# Reading a minibinder's interface with a cobalamin adenosyltransferase

A phenylalanine sits on a loop of the target, its aromatic ring surrounded by binder side chains. That target is cob(I)alamin adenosyltransferase from Oscillospiraceae, and its partner is a 68-residue helical minibinder.

Target sequence: MEKAKVHIYCGDGKGKTTAAIGLSVRSCGRGWPVVLSQFLKGSTSGELNVLRTLPDYHYIPAPTTTCKFIFQMTEQEKADYGRQVRRHFADTVEAVEKYHAKLLVLDEVLDAVAMGMLSDEELADFLRNRPADLEVVMTGRAPTPCTDPLADYITRMQKVRHPFDKGLNARQGVEF

Starting binder: LREAGERFERRMLQAGGSSLSPAEVRQHAQWIKGFPNELEAYVFLKQLAGRVDDAHRRVVERHVDELQ

A model of the two together, with the target as the first chain:
Amino acid sequence: MEKAKVHIYCGDGKGKTTAAIGLSVRSCGRGWPVVLSQFLKGSTSGELNVLRTLPDYHYIPAPTTTCKFIFQMTEQEKADYGRQVRRHFADTVEAVEKYHAKLLVLDEVLDAVAMGMLSDEELADFLRNRPADLEVVMTGRAPTPCTDPLADYITRMQKVRHPFDKGLNARQGVEF
Amino acid sequence: LREAGERFERRMLQAGGSSLSPAEVRQHAQWIKGFPNELEAYVFLKQLAGRVDDAHRRVVERHVDELQ
């Protein structure tokens, strides 16, 4: 039996998270238990209203424990935030076990590693030792050194054109 | 990131929102200009999107989308 695969969706283009969520809906439609764990807190996004109604679909929102921007944090505050991100990752792993997940989406986890909030080696160790039937998708701007060699698929979203300077603000239902 | 900060300032001041005062808009624009890379600017803007409302949020989310 071949081990389930690791995917990286990366790049500077639109679509990384959307593609990962689309795959998760496909898997959910085949009866797979799905865990979606997000690593960077943003504004509320419209797809979550649908995902929370899906059977056996388990969403774990990103940690939000400080009102400071990360660049304004002291080294101690960054260390405290990093501990919360690592706890969030542990909670995600526990959810995979609890729900017998067949698909795990780690949304923006690669950016959390790049910002120093999660260990590259710890993430790679999880991937190496994951259940044999667990498919994993990670998103972020770039693969990390320890996860790159473990990925079976790397898909880069490349920005070719964007409507900046045309007066268009973000639109509910499209950007969020 | 200099151009991104300049666009941010212009768009936020023109949007008519109230979450950030004009002085705060200029301060945030200066922060954007000063980030060493797009990842750090992106993370900042993503955090900011969760803290503003109305017309300001729509501008911030545009910048999140531009840098993601």

Every structure and binding outcome here is a computer model's prediction, not a measurement. Each step makes one or two replacements in the baseline, the best binder so far.

## The binder's tail and the target's aromatic loop

Step 1. Binder Leu67, ending helix 4, hydrogen-bonds through its backbone to target Arg141. What follows from changing leucine 67 to glycine?

Prediction: The design ranks worse, and the baseline stays. Gly67 only grazes Arg141, perhaps because flexible glycine loosens the helix end that positions the bond.

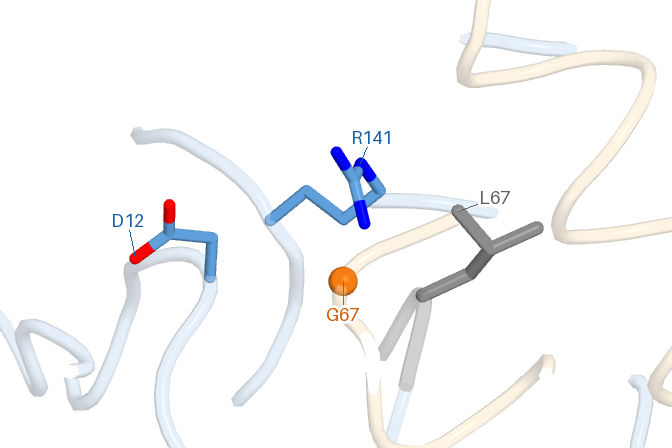
Leucine 67 to glycine near target Asp12 and Arg141, with the old side chain gray, the new orange and target residues blue. Only one of the repeated predictions is pictured each time, with dashes for its possible hydrogen bonds; a bond that most other predictions lack is treated as absent in the text.

Step 2. Binder Leu48, in helix 3, rests against the loop phenylalanine, target Phe69. What about leucine 48 to tryptophan?

Prediction: Binding is less likely, by the model, so leucine stays. Tryptophan still meets Phe69, but binder Arg51 loses its hydrogen bond to target Lys68's backbone, suggesting that the bulk disturbs a neighbor.

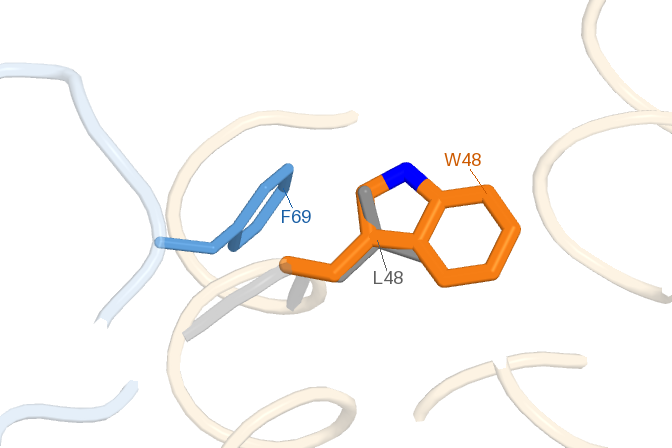
Leucine 48 to tryptophan beside target Phe69.

## Helix 4 and the surface around target Phe164

Step 3. Binder Glu66 lies against target His162 and Phe164, its backbone bonded to target Lys159. How does glutamate 66 to histidine fare?

Prediction: It ranks better and becomes the baseline. Histidine keeps the backbone bond and the Phe164 contact, adding a side-chain hydrogen bond to Lys159. A largely neutral ring may suit this aromatic surface better than a carboxylate.

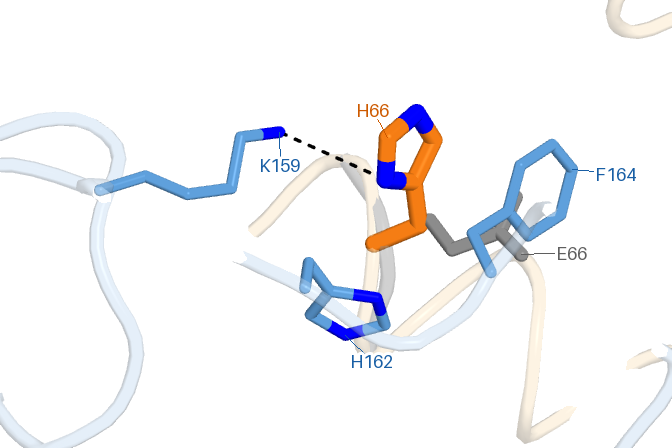
Glutamate 66 to histidine with target Lys159, His162 and Phe164.

Step 4. Binder Arg57 touches target Ser43 and Phe176, while binder Arg62 lies along the target's His162 to Ala170 stretch and pairs with its Glu175. What of arginine 57 to phenylalanine with arginine 62 to asparagine?

Prediction: The ranking is about the same, and the baseline stands. Phe57 keeps the packing without the hydrogen bonds, and Asn62 gives up the salt bridge. Neither arginine seems essential, though opposing effects could cancel.

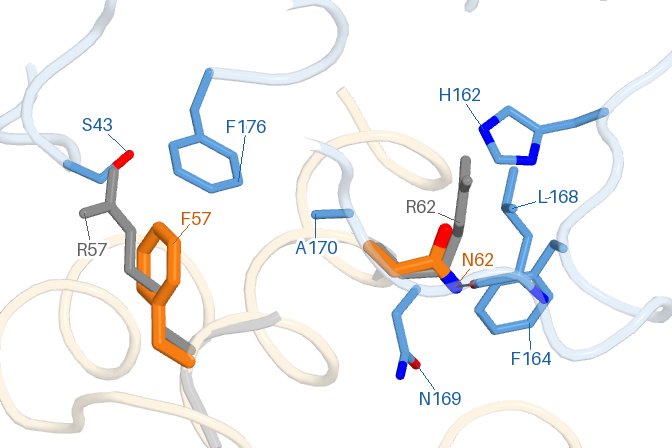
Arginine 57 to phenylalanine and arginine 62 to asparagine, with target Ser43, Leu168, Asn169 and Phe176.

## Helix 3 and its flanking contacts

Step 5. In helix 3, binder Leu39 nestles against target Asp111, Ala114, Met115 and Arg141, and binder Lys46 forms a salt bridge with target Glu108. What comes of leucine 39 to tyrosine plus lysine 46 to phenylalanine?

Prediction: The pair ranks far worse and is dropped. Tyr39 keeps its neighbors, but Phe46 loses Glu108, and binder Tyr42 stops packing there too. The broken charge pair is a plausible cause, though neither replacement is tested alone.

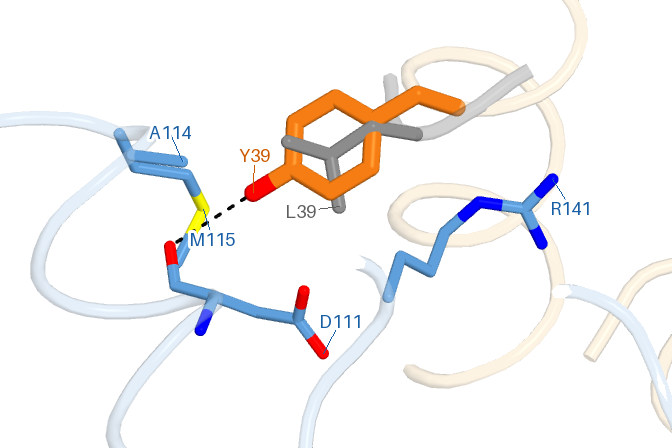
Leucine 39 to tyrosine among target Asp111, Ala114, Met115 and Arg141.

Step 6. The binder's terminal Gln68 bonds through its backbone to target Arg141. What does glutamine 68 to aspartate do?

Prediction: By the model, this design is less likely to bind, so glutamine remains. Aspartate finds no lasting partner. Its short side chain may be poorly placed to use the arginine's opposite charge.

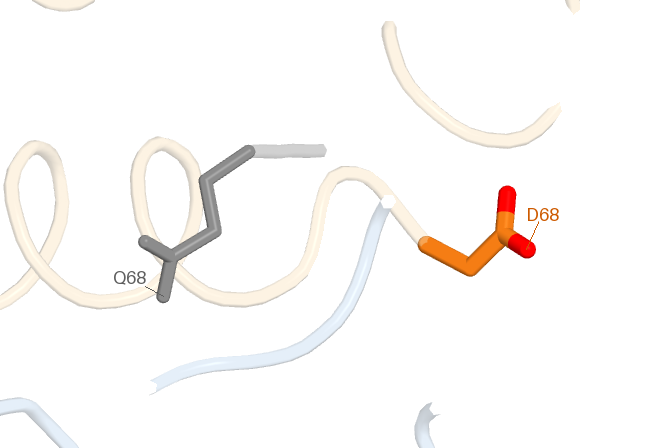
Glutamine 68 to aspartate, with the old binder overlaid on the new pose.

Step 7. Binder Arg7, in helix 1, touches target Phe164 and pairs with target Asp165, as binder Lys46 does with target Glu108. What about arginine 7 to isoleucine with lysine 46 to tyrosine?

Prediction: This ranks far worse, and neither is kept. Both new residues touch the target, but both salt bridges vanish. Losing Lys46 is the feature shared with step 5, which suggests that its charge matters.

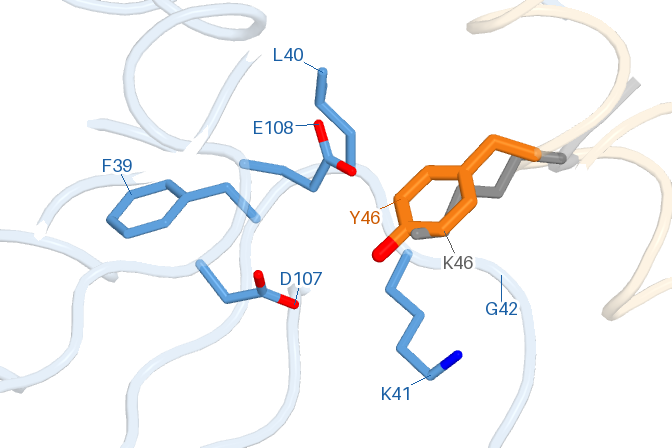
Lysine 46 to tyrosine near target Leu40, Lys41 and Glu108.

Step 8. Binder Ala4, in helix 1, has no regular target partner, while binder Trp31, in helix 2, meets target Phe69 and Phe71. How do alanine 4 to leucine and tryptophan 31 to aspartate fare together?

Prediction: Binding is about as likely, by the model, and the baseline holds. Asp31 loses Phe69, but binder His28 now touches it, and Leu4 reaches target Phe164. These gains may offset the loss.

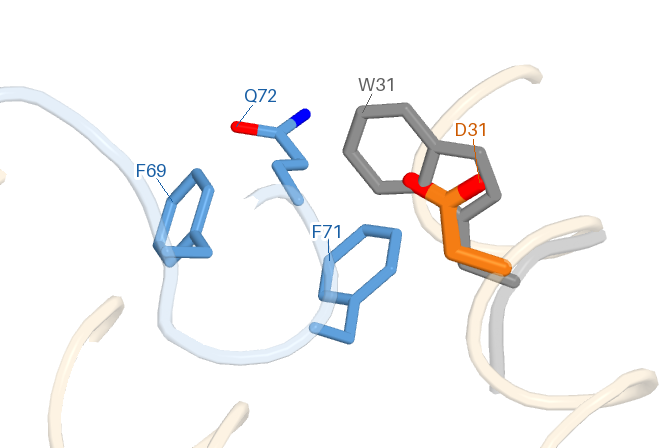
Tryptophan 31 to aspartate beside target Phe69, Phe71 and Gln72.

Step 9. In helix 3, binder Phe44 contacts target Phe69 and Phe71, while binder Arg51 touches Phe69 and bonds to target Lys68's backbone. What of phenylalanine 44 to leucine with arginine 51 to glutamine?

Prediction: The design ranks worse and is set aside. Leu44 still meets both rings, but Gln51 hardly reaches the loop. Arginine's length may matter, although the smaller leucine could also contribute.

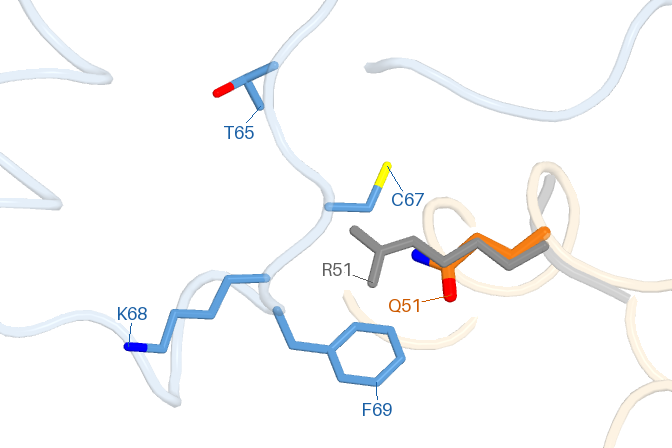
Arginine 51 to glutamine near target Cys67, Lys68 and Phe69.

## The target's His162 to Glu175 stretch

Step 10. Besides pairing with target Glu175, binder Arg62 bonds to the backbones of target Leu168 and Asn169. What does arginine 62 to lysine bring?

Prediction: It ranks about level, leaving the baseline in place. Lysine bonds to the backbones of target Phe164 and Leu168 without the salt bridge, which therefore looks dispensable.

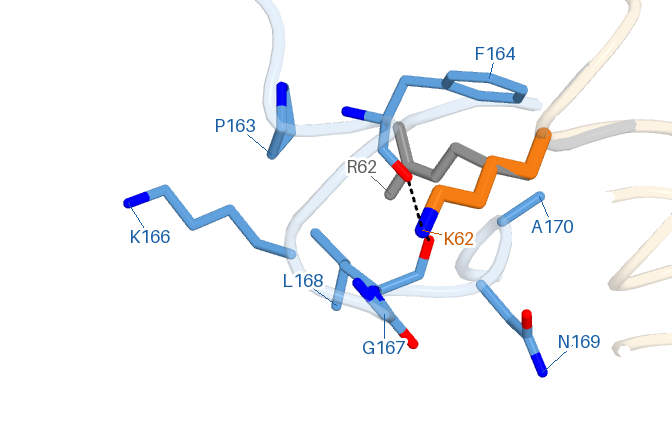
Arginine 62 to lysine with target Phe164, Leu168 and Asn169.

Step 11. Binder Phe44 leans on target Phe69 and Phe71, and binder Arg62 on the stretch around target Leu168. What follows from phenylalanine 44 to lysine plus arginine 62 to tyrosine?

Prediction: The model makes binding far less likely, and both are discarded. Tyr62 packs broadly and Lys44 stays by the rings, but binder Trp31 loses Phe69. A charge within that aromatic cluster is probably costly, though tyrosine may share the blame.

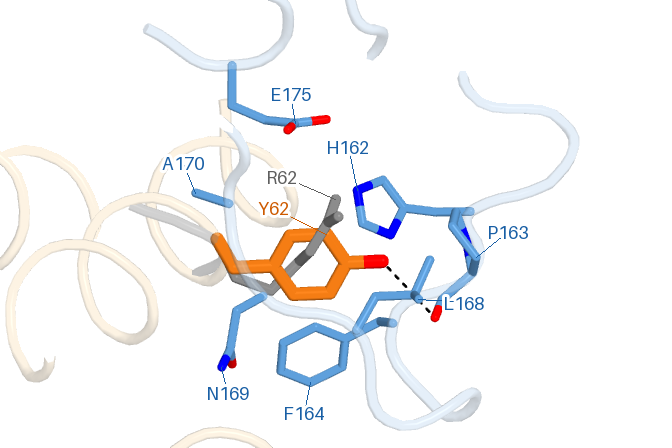
Arginine 62 to tyrosine with target His162, Pro163, Phe164 and Leu168.

Step 12. Binder Arg62 sits near both negative Glu175 and positive Arg171 of the target. How about arginine 62 to methionine?

Prediction: This ranks better and is the new baseline. Methionine fits against target His162, Leu168, Asn169, Ala170 and Glu175 without hydrogen bonds. The site seems to favor a flexible nonpolar chain, which also avoids repulsion from Arg171.

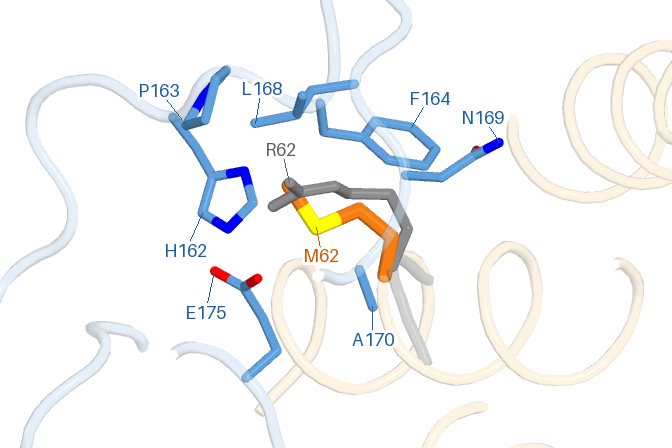
Arginine 62 to methionine among target His162, Leu168, Ala170 and Glu175.

## The aromatic patches and target Ser43

Step 13. Binder Trp31 covers target Phe69 and Phe71, and binder Gly50, in helix 3, brushes target Ser43. What of tryptophan 31 to methionine with glycine 50 to alanine?

Prediction: The pair ranks worse and is not kept. Met31 loses Phe69, and Ala50 makes only glancing contact. Step 8 tolerates the same loss, so the contacts do not explain this result.

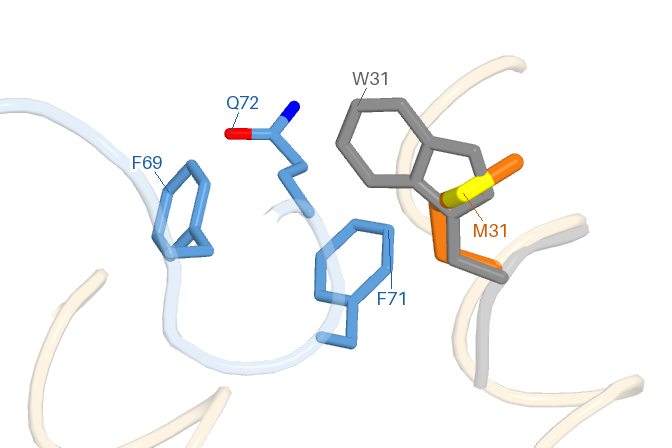
Tryptophan 31 to methionine beside target Phe69, Phe71 and Gln72.

Step 14. Binder Arg7 still touches target Phe164 and pairs with target Asp165. What does arginine 7 to phenylalanine do?

Prediction: The ranking barely moves, and arginine stays. The ring lies against both residues, perhaps making up for the salt bridge. That tolerance points further toward Lys46 as the costly loss in step 7.

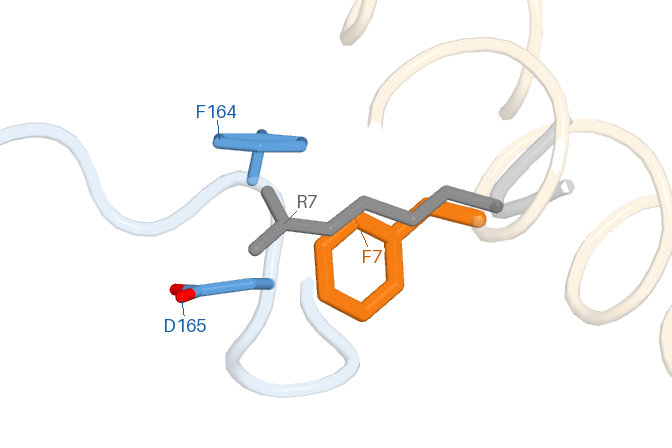
Arginine 7 to phenylalanine with target Phe164 and Asp165.

Step 15. Binder Gln47, in helix 3, contacts target Phe69 and Ile70, bonding to the latter's backbone. How does glutamine 47 to methionine fare?

Prediction: It is about as likely to bind, by the model, so the baseline remains. Methionine keeps both neighbors without the bond, suggesting that packing suffices here.

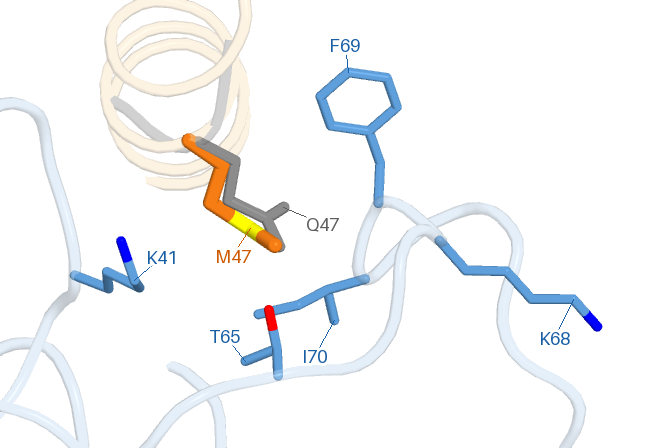
Glutamine 47 to methionine near target Phe69 and Ile70.

Step 16. Binder Glu6, in helix 1, makes no lasting target contact, while binder His66 touches target Lys159, His162 and Phe164. What comes of glutamate 6 to aspartate with histidine 66 to leucine?

Prediction: Binding is more likely, by the model, and both enter the baseline. Leu66 keeps those neighbors and the backbone bond to Lys159, losing the side-chain bond. Asp6 remains unengaged, but binder Arg11 gains hydrogen bonds to target Gly167, Leu168 and Asn169. Nonpolar packing at position 66 or a shift in helix 1 could be responsible.

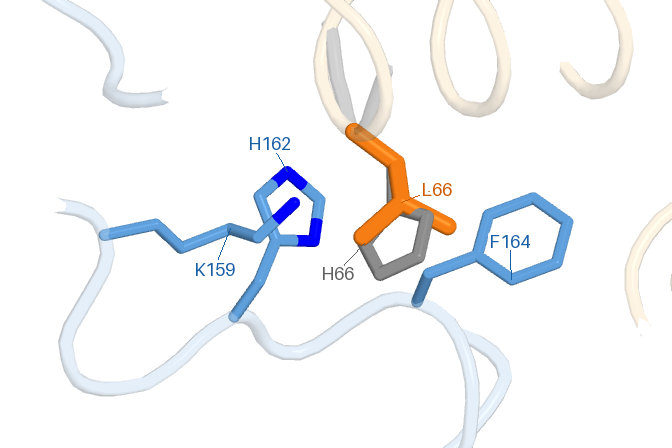
Histidine 66 to leucine with target Lys159, His162 and Phe164.

Step 17. Binder Glu61, in helix 4, hydrogen-bonds to target Ser43. What about glutamate 61 to alanine?

Prediction: It ranks much the same, and glutamate stays. Alanine loses the bond and merely skims target Ala170, so that bond probably contributes little.

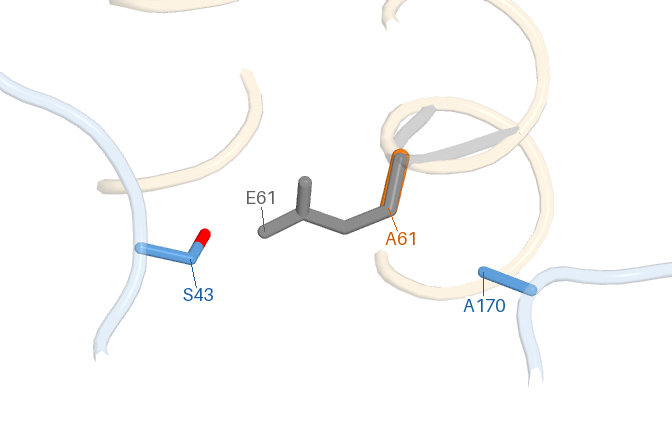
Glutamate 61 to alanine near target Ser43 and Ala170.

## The whole interface

The best design comes from step 16 and carries glutamate 6 to aspartate, arginine 62 to methionine and glutamate 66 to leucine. It ranks far better than the start, with a confidently predicted interface.

Final binder: LREAGDRFERRMLQAGGSSLSPAEVRQHAQWIKGFPNELEAYVFLKQLAGRVDDAHRRVVEMHVDLLQ

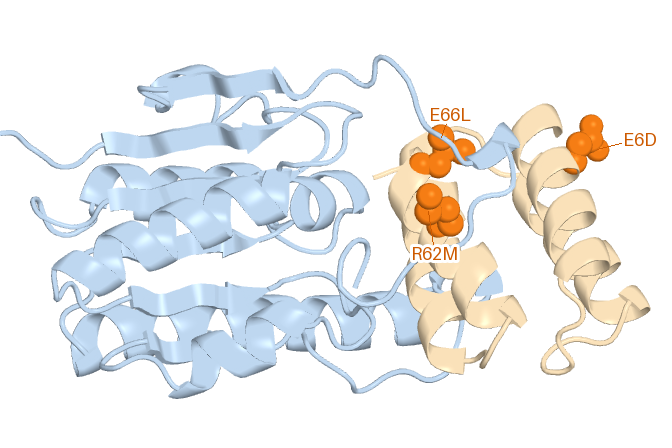
The final complex, with the target pale blue, the binder pale orange and side chains that differ from the start as orange spheres.

What does this target want? Around its His162 and Phe164, the predictions favor uncharged packing: methionine at binder position 62 and, less certainly, leucine at 66. At target Glu108, they favor a positive partner, binder Lys46. Around target Phe69 and Phe71, they favor the binder's hydrophobic Phe44 and Leu48, with long Arg51 reaching the loop backbone. The evidence for positions 44, 46 and 51 comes only from paired replacements.

Binder positions 7, 47 and 61 appear more forgiving. The predictions argue against an aromatic ring at 46, a positive charge at 44, tryptophan's bulk at 48, and glycine at 67 or aspartate at 68, where the binder's backbone holds target Arg141.